How do you grip a surface where greasy side chains lie among charged ones, beside a strand with exposed backbone? A binder must cover the nonpolar patches without stranding polar groups away from water. Our target, a bacterial macro domain-containing protein, poses this problem to a nanobody. All structures and binding effects here are computed predictions, not measurements.

The target: MLERIEVTAGDLLAAPVDAIVNAANERLHHGGGLARAIASAAGPELVRESREIGFVPTGQAVATTAGRLPQRYVLHTPGPLWRGGGEGEPELLADCHRSVVALAAQLGARSLALPAISTGIFGYPVGLAAEVAVPATAEALARHPEVERVRFCLREAEAHQAFARALSAARGQTP

The starting nanobody: QVQLQESGGGLVQPGGSLRLSCAASGTLYKVPGAGWYRQAPGKERELVASIYEKVMHYYAESVEGRFTISRDNVKNTLYLQMNSLKPEDTAMYYCRDVGLMSWGQGTQVTVSS

The predicted pose of the binder on its target:
């Protein structure tokens, strides 16, 4: 449901939500970018839990505790590596959003905050990612009414604008 | 809350077979993924096999070709069929879904003559 989705410029790690999403890799090695920031802020318990899990396929998700972060959970989802769009990347990115919303519902998390999955070092063009992410999240929310709010926490102006445009387009509105 | 109970372990000879079961209450069949893990004495717990929604399977290299993970959504049960067992497969085996934050007691598998 589109009214439950918002786009903000706020800090993902400080978001006042039950769970945040980590744009992870399949091995849950949180060595760079957002994943490193999350692991550093959460502390060693999240890292140990990630190592015990060991592997998550692209498009799927798993939960850890949030450690020292203020949220209850971190949901780790590996997004696709961009190879031009013809290798199933849109479907896999949609799967990431479906998986984290479903997992949030399972955990009793009523609110969720996300980054722009796959748009950093994985190279997914941010405009195209927003056009997949917003509708996929809306579809997932329709199946999970217990998830009351989803926030895309996007500091970079290009990402924020792309997701805001995608949200307006999905609502059938022009900004 | 999901509660998991592992069973089906035991003592078996090298080359033998066992089938482990993980019975779940609640919503295991609604969660997109689950897996089997093992912990041998003095070692860290490791992923053995996992299954996600569309029969996506992952196997640790050490068990590939010998172990098969499956799930029965009607019985709300996860299985691990273990064939051609070797002494190095001796461990406590645990099941886990993607949302569970804690480990159960597990089921012991011992492969020895």
């Amino acid at each position: 449901m589109l009214e439950r989705i918002e786009v903000t410029a706020g800090d993902l790690l400080a978001a006042p939500v039950d769970a945040i999403v980590n744009a992870a890799n399949e091995r849950l090695h949180h060595g760079g970018g957002l994943a490193r920031a999350i692991a550093s802020a959460a502390g060693p318990e999240l890292v140990r839990e990630s190592r015990e899990i060991g592997f998550v396929p692209t498009g799927q998700a798993v939960a850890t505790t949030a450690g020292r972060l203020p949220q209850r959970y971190v949901l780790h989802t590996p997004g696709p590596l961009w190879r031009g769009g013809g290798e199933g990347e849109p479907e896999l990115l949609a799967d990431c959003h479906r998986s984290v919303v479903a997992l949030a519902a399972q955990l009793g998390a009523r609110s969720l905050a996300l980054p722009a999955i796959s748009t950093g070092i994985f190279g997914y063009p941010v405009g195209l990612a927003a056009e997949v992410a917003v509708p996929a999240t809306a579809e997932a929310l329709a199946r999970h009414p217990e998830v009351e709010r989803v926030r895309f926490c996007l500091r970079e102006a290009e990402a924020h604008q792309a997701f805001a445009r995608a949200l307006s387009a999905a609502r059938g509105q022009t900004p | 809350q999901v509660q998991l109970q592992e069973s089906g372990g035991g003592l078996v000879q090298p080359g033998g077979s066992l089938r482990l079961s993980c019975a779940a209450s609640g919503t295991l069949y609604k969660v997109p993924g689950a897996g089997w893990y093992r912990q041998a004495p003095g070692k860290e717990r490791e992923l053995v096999a996992s299954i996600y929604e569309k029969v996506m399977h992952y196997y640790a290299e050490s068990v590939e070709g010998r172990f098969t993970i499956s799930r029965d959504n009607v019985k709300n049960t996860l299985y691990l069929q273990m064939n051609s067992l070797k002494p190095e497969d001796t461990a406590m085996y645990y099941c886990r879904d993607v949302g569970l934050m804690s480990w159960g007691q597990g089921t012991q598998v011992t492969v020895s003559s």

Residues are numbered sequentially along each chain, not by an antibody scheme. Each design is made from, and compared with, the best so far: the incumbent.

## Position 98

With threonine in place of Val98, in the binder's CDR3 loop, does the nanobody gain or lose affinity? Neither; predicted affinity is about the same. Both residues rest against target Val62 and form a backbone-to-backbone hydrogen bond with target Ala63. Their similar branched shapes probably make them interchangeable here. We keep valine.

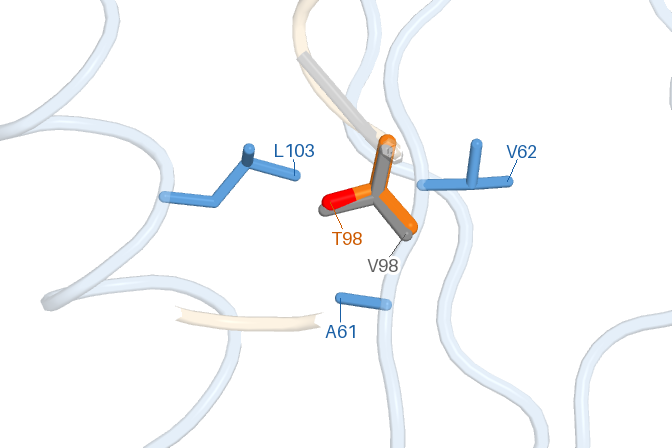
Threonine (orange, the new side chain) in place of Val98 (gray, the old), with target Ala61, Val62 and Leu103 in blue. The close-ups each come from a single predicted structure, whose polar contacts are dashed; some don't hold up in repeat predictions, and the text doesn't count them.

## Position 56

Would you expect lysine in place of Met56, in CDR2, to destabilise the complex? No, the modelled complex is stabilised. Methionine only grazes target Gln60, and lysine has no lasting partner, so contacts don't explain the gain. Perhaps a charged side chain suits an exposed position. This design becomes the incumbent.

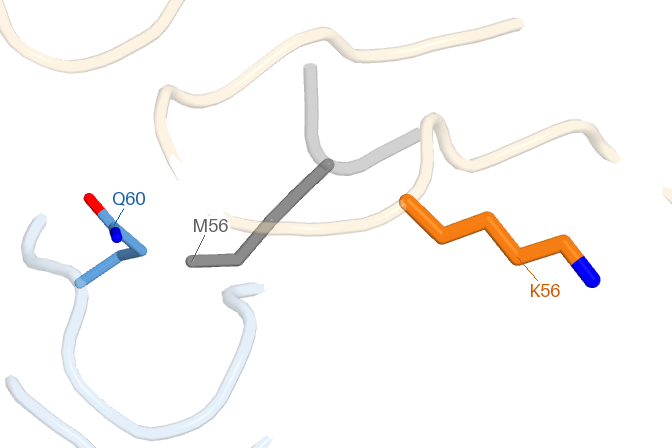
Lysine in place of Met56, with target Gln60.

## Position 29

Could serine in place of Tyr29, in CDR1, cost the binder some grip? No, the predicted grip stays much as before. Tyrosine leans on target Gln106 and serine gives up that contact, which suggests it is worth little. The incumbent stands.

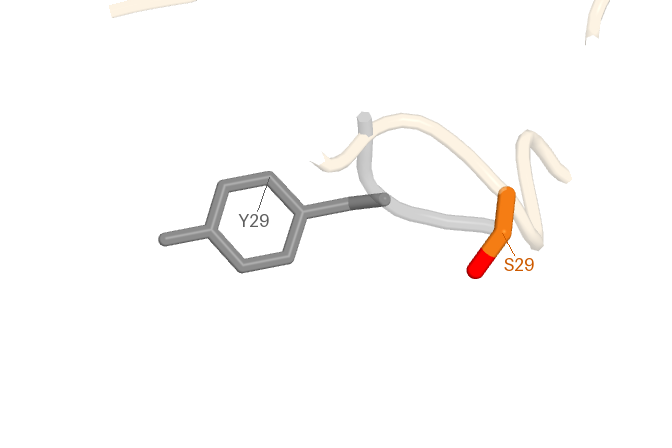
Serine in place of Tyr29, with the old binder laid onto the new pose and no target residue near enough to draw.

## Positions 52 and 100

Is a design with tryptophan in place of Tyr52 and arginine in place of Leu100 predicted to bind more strongly? Yes, it appears to. Tryptophan keeps tyrosine's contacts with target Pro57 and Gln60 and adds Val56 in the same loop. Neither residue at binder position 100 steadily touches the target, and binder Val98 loses its backbone hydrogen bond.

The broader ring plausibly covers more nonpolar surface, but the mutations arrive together, so neither can claim the credit. Both go forward.

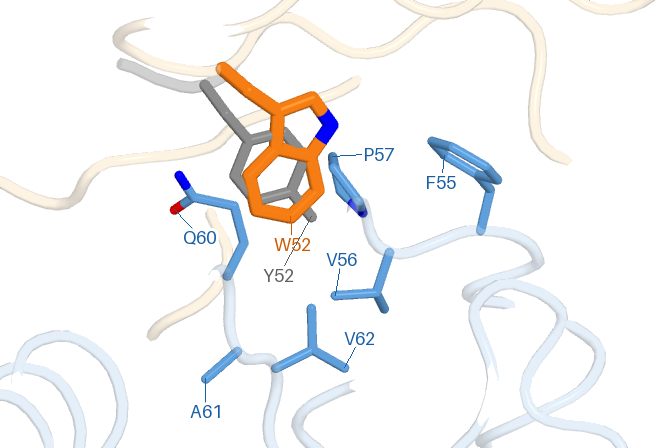
Tryptophan in place of Tyr52, with target residues including Val56, Pro57 and Gln60.

## Position 101

Relative to the incumbent, does arginine in place of Met101 make a tighter or a looser binder? Far looser, by prediction. Methionine nestles against Ala63, Thr64, Thr65 and Tyr73 on the target's strands. Arginine keeps the threonines and forms a salt bridge with target Glu49, but loses Ala63 and Tyr73. An ion pair apparently cannot repay the loss of snug, uncharged packing. Methionine stays.

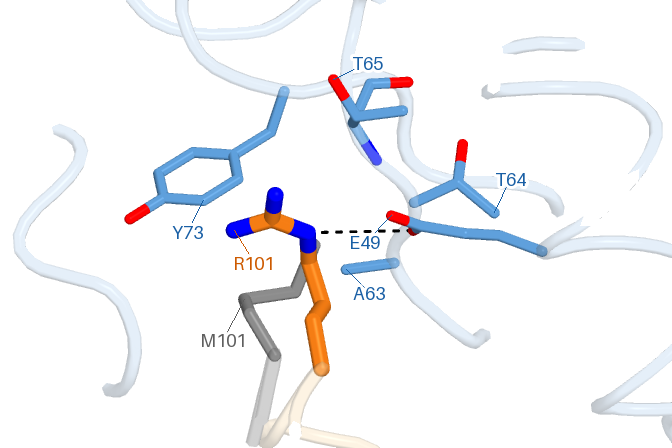
Arginine in place of Met101, with target Glu49, Ala63, Thr64, Thr65 and Tyr73.

## Lysine at 58

How would lysine in place of Tyr58, in CDR2, change the interaction? It is predicted to weaken it. Tyrosine lies against target Phe55 and hydrogen-bonds to target Arg27, whereas lysine retains only Phe55. A flexible chain may be a poorer partner than a ring for phenylalanine, and its positive charge may be unwelcome near arginine. We keep the incumbent.

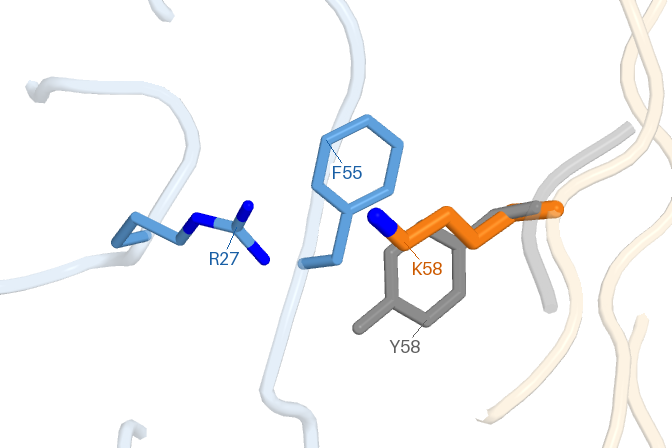
Lysine in place of Tyr58, with target Arg27 and Phe55.

## Glycine at 50

Tell me, does glycine in place of Ser50 gain or lose affinity? It loses predicted affinity. Serine, in CDR2, just brushes target Phe55, and glycine holds no contact. Elsewhere, binder Tyr58 loses its bond to target Arg27, while binder Arg96 meets target Ile53 and binder Val98 regains its backbone bond. These mixed changes give no clear cause, though glycine may loosen the local backbone. Serine stays.

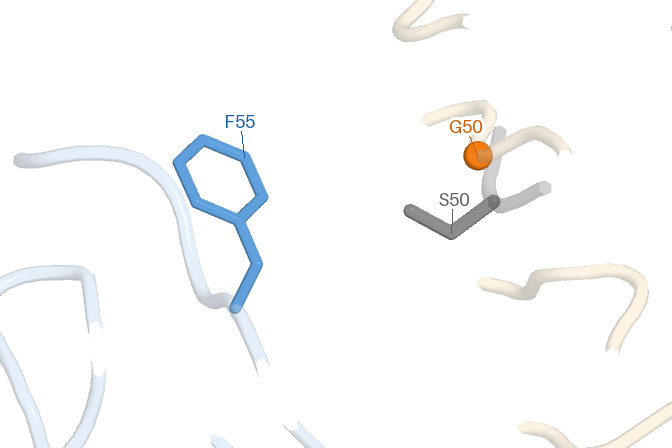
Glycine in place of Ser50, with target Phe55.

## Phenylalanine at 50

Would you expect phenylalanine in place of Ser50 to destabilise the complex? Yes, the computed complex is greatly destabilised. The ring finds no steady partner, even in target Phe55, which serine brushes. Binder Tyr58 again loses its hydrogen bond, although binder Tyr37 and Val98 gain bonds to the backbone of target Ile53 and Ala63, and binder Trp52 reaches target Val62. Perhaps the bulk crowds neighbouring side chains. The incumbent holds.

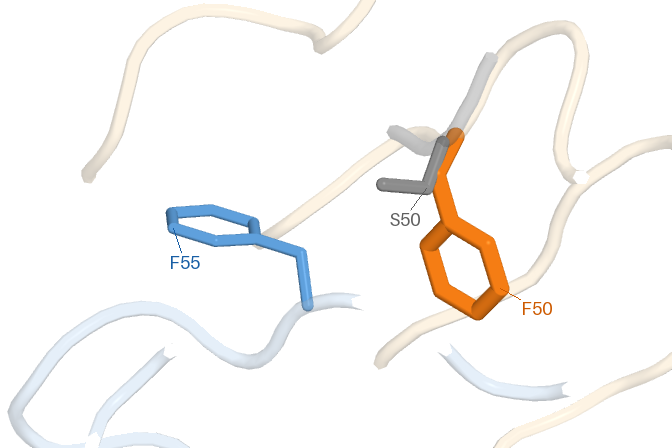
Phenylalanine in place of Ser50, with target Phe55.

## Threonine at 50

Could threonine in place of Ser50 cost some grip? Yes, the predicted grip loosens. The light touch on target Phe55 goes, while binder Tyr37 gains a hydrogen bond to the backbone of target Ile53. Contacts hardly explain this loss. Since smaller and larger residues all fare worse, the binder's own structure may favor serine's size, and we keep it.

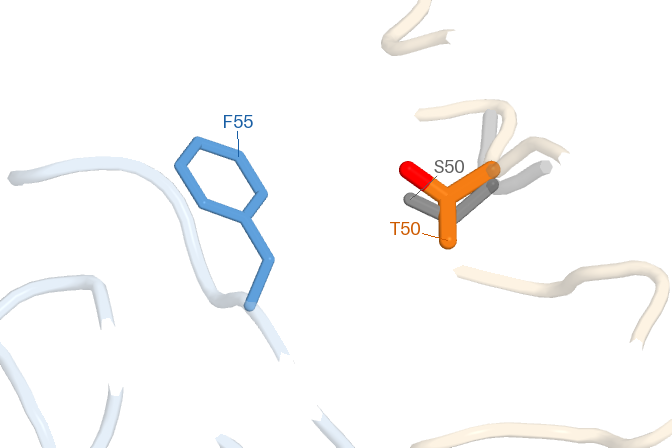
Threonine in place of Ser50, with target Phe55.

## Histidine at 58

Is the design with histidine in place of Tyr58 predicted to bind more strongly? Yes, it appears stronger. Histidine stays against target Phe55, though the bond to target Arg27 disappears and binder Val98 leaves target Val62. That hydrogen bond seems dispensable. Lysine also lacks it yet fares worse, so a largely neutral ring beside Phe55 may be what counts. Histidine joins the incumbent.

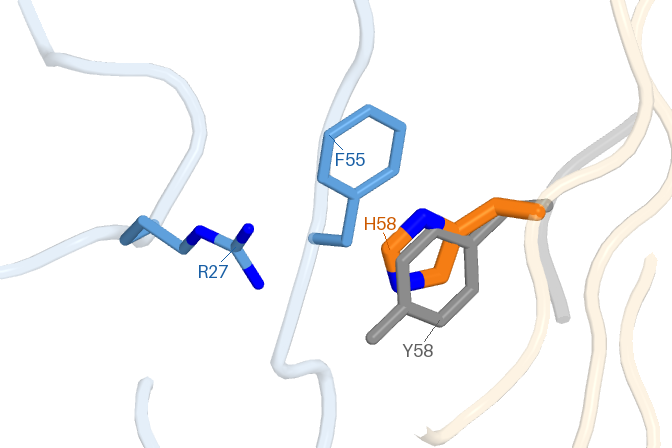
Histidine in place of Tyr58, with target Arg27 and Phe55.

## Aspartate at 52

Against the incumbent, is a binder with aspartate in place of Trp52 tighter or looser? It is predicted to be far looser. Tryptophan covers target Val56, Pro57 and Gln60, but this design cannot be placed reliably on the target, so its contacts are unknown. A short, charged side chain presumably makes a poor cover for that partly nonpolar loop. Tryptophan stays.

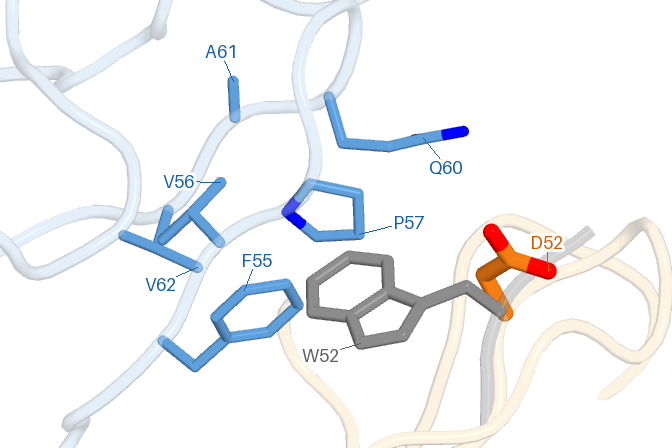
Aspartate in place of Trp52, laid onto the earlier design's pose, with target residues including Val56, Pro57 and Gln60.

## Positions 29 and 101

How would leucine in place of Tyr29, together with threonine in place of Met101, change the interaction? They would weaken it, as modelled. Leucine drops the contact with target Gln106. Threonine keeps target Ala63, Thr64 and Tyr73 but misses Thr65 and Leu107, which the incumbent's methionine reaches. Binder Val98 returns to target Val62. Threonine's shorter reach is a plausible cause, but neither mutation is tested alone, and neither goes forward.

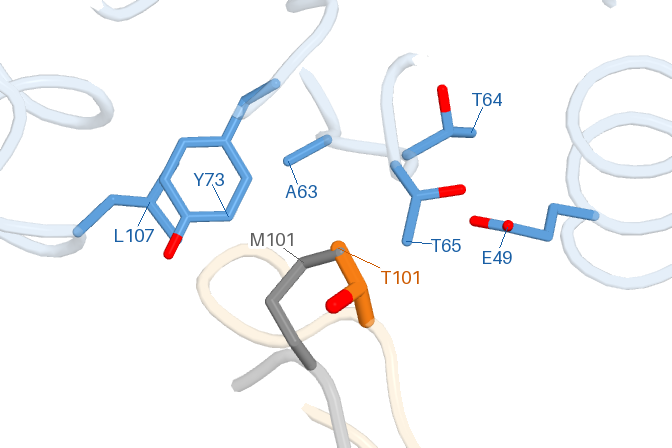
Threonine in place of Met101, with target residues including Ala63, Thr64, Thr65, Tyr73 and Leu107.

## Histidine at 52

Does histidine in place of Trp52 gain or lose affinity? It loses a great deal of predicted affinity. Histidine touches target Gln60 and Ser99, abandoning Val56 and Pro57, and the nanobody shifts. Binder Pro32 now meets target Ala102 and Gln106, and binder Leu47 meets target Phe55. Meanwhile binder Tyr29, Glu44 and Arg45 part from target Gln106, Arg51 and Glu52, respectively. A small, polar ring seems insufficient to anchor this pose. The incumbent stands.

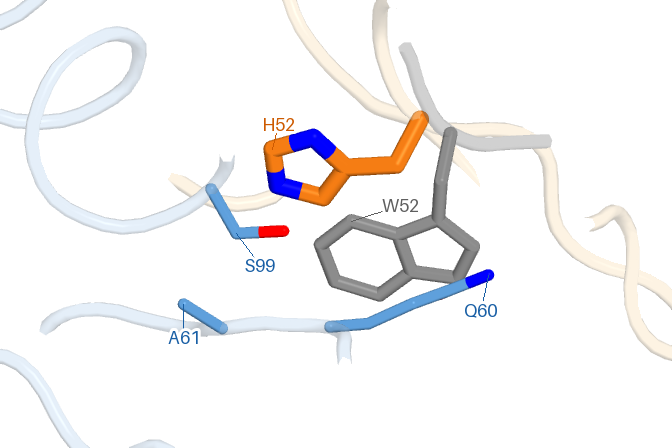
Histidine in place of Trp52, with the old binder laid onto the new pose beside target Gln60, Ala61 and Ser99.

## Position 99

Would you expect tyrosine in place of the binder's Gly99 to destabilise the complex? No, the prediction is a more stable complex. Glycine only skims Leu103, Gln106 and Leu107 on a target helix. Tyrosine settles against Leu103 and Gln106, while binder Tyr29 lets go of Gln106. The ring probably fills space that glycine leaves empty. This design becomes the incumbent.

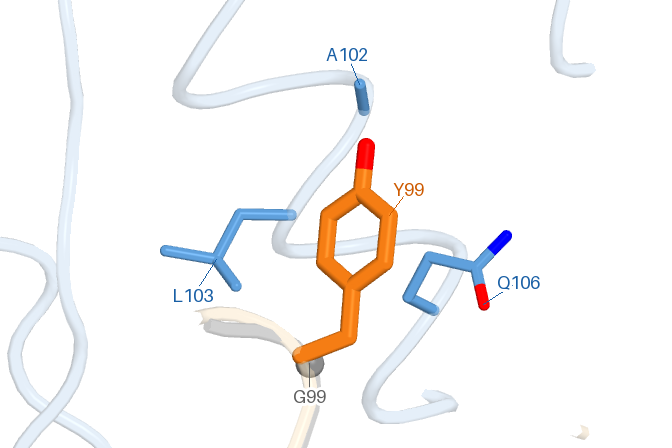
Tyrosine in place of Gly99, with target Ala102, Leu103 and Gln106.

## Positions 55 and 96

Could proline in place of Val55, with histidine in place of Arg96, cost the binder some grip? Yes, the computed grip loosens. Proline, like valine, rests on target Pro57. Histidine loses arginine's faint contact with target Ile53, and binder Val98 regains target Val62. These small changes don't explain the loss, and we cannot separate the two mutations. Neither is kept.

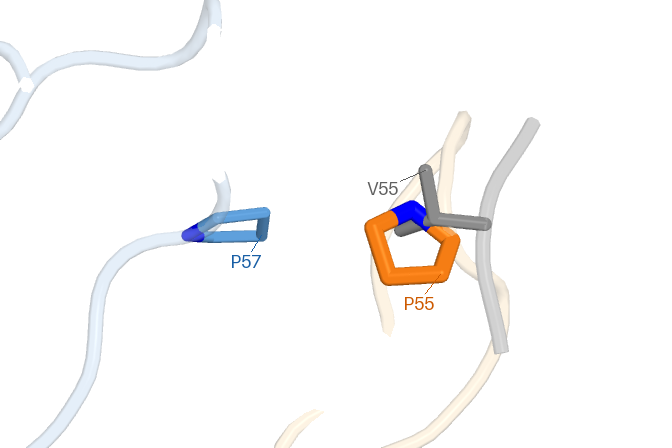
Proline in place of Val55, with target Pro57.

## What does this target want?

The best design carries Trp52, Lys56, His58, Tyr99 and Arg100. It is predicted to bind far better than the start, and its interface is modelled with confidence.

Its sequence: QVQLQESGGGLVQPGGSLRLSCAASGTLYKVPGAGWYRQAPGKERELVASIWEKVKHHYAESVEGRFTISRDNVKNTLYLQMNSLKPEDTAMYYCRDVYRMSWGQGTQVTVSS

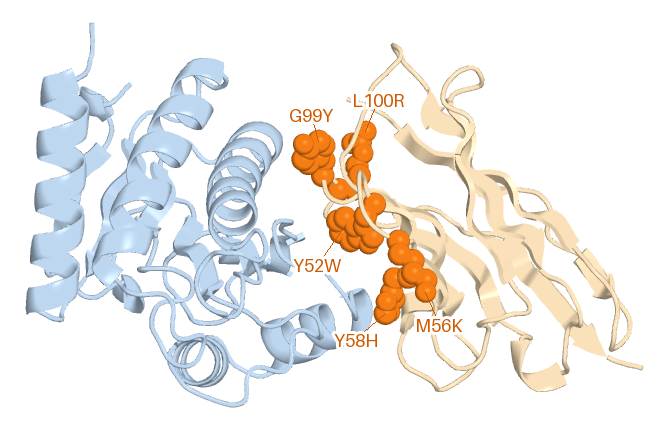
The whole final complex, target pale blue and binder pale orange, with side chains that differ from the start as orange spheres.

The predictions favor a broad aromatic side chain at binder position 52, over target Val56, Pro57 and Gln60, and a long, uncharged one at 101, spanning the target's strands and Leu107. They also favor a compact ring at 58 against target Phe55, and tyrosine at 99 against target Leu103 and Gln106. The binder's framework completes the modelled interface: Tyr37, Leu47 and Trp103 meet target Ile53, Phe55 and Glu52, while Glu44 and Arg45 form salt bridges with target Arg51 and Glu52.

What should you avoid? The predictions argue against small polar residues at binder position 52, lysine at 58, arginine at 101 despite its salt bridge, and shrinking or enlarging Ser50.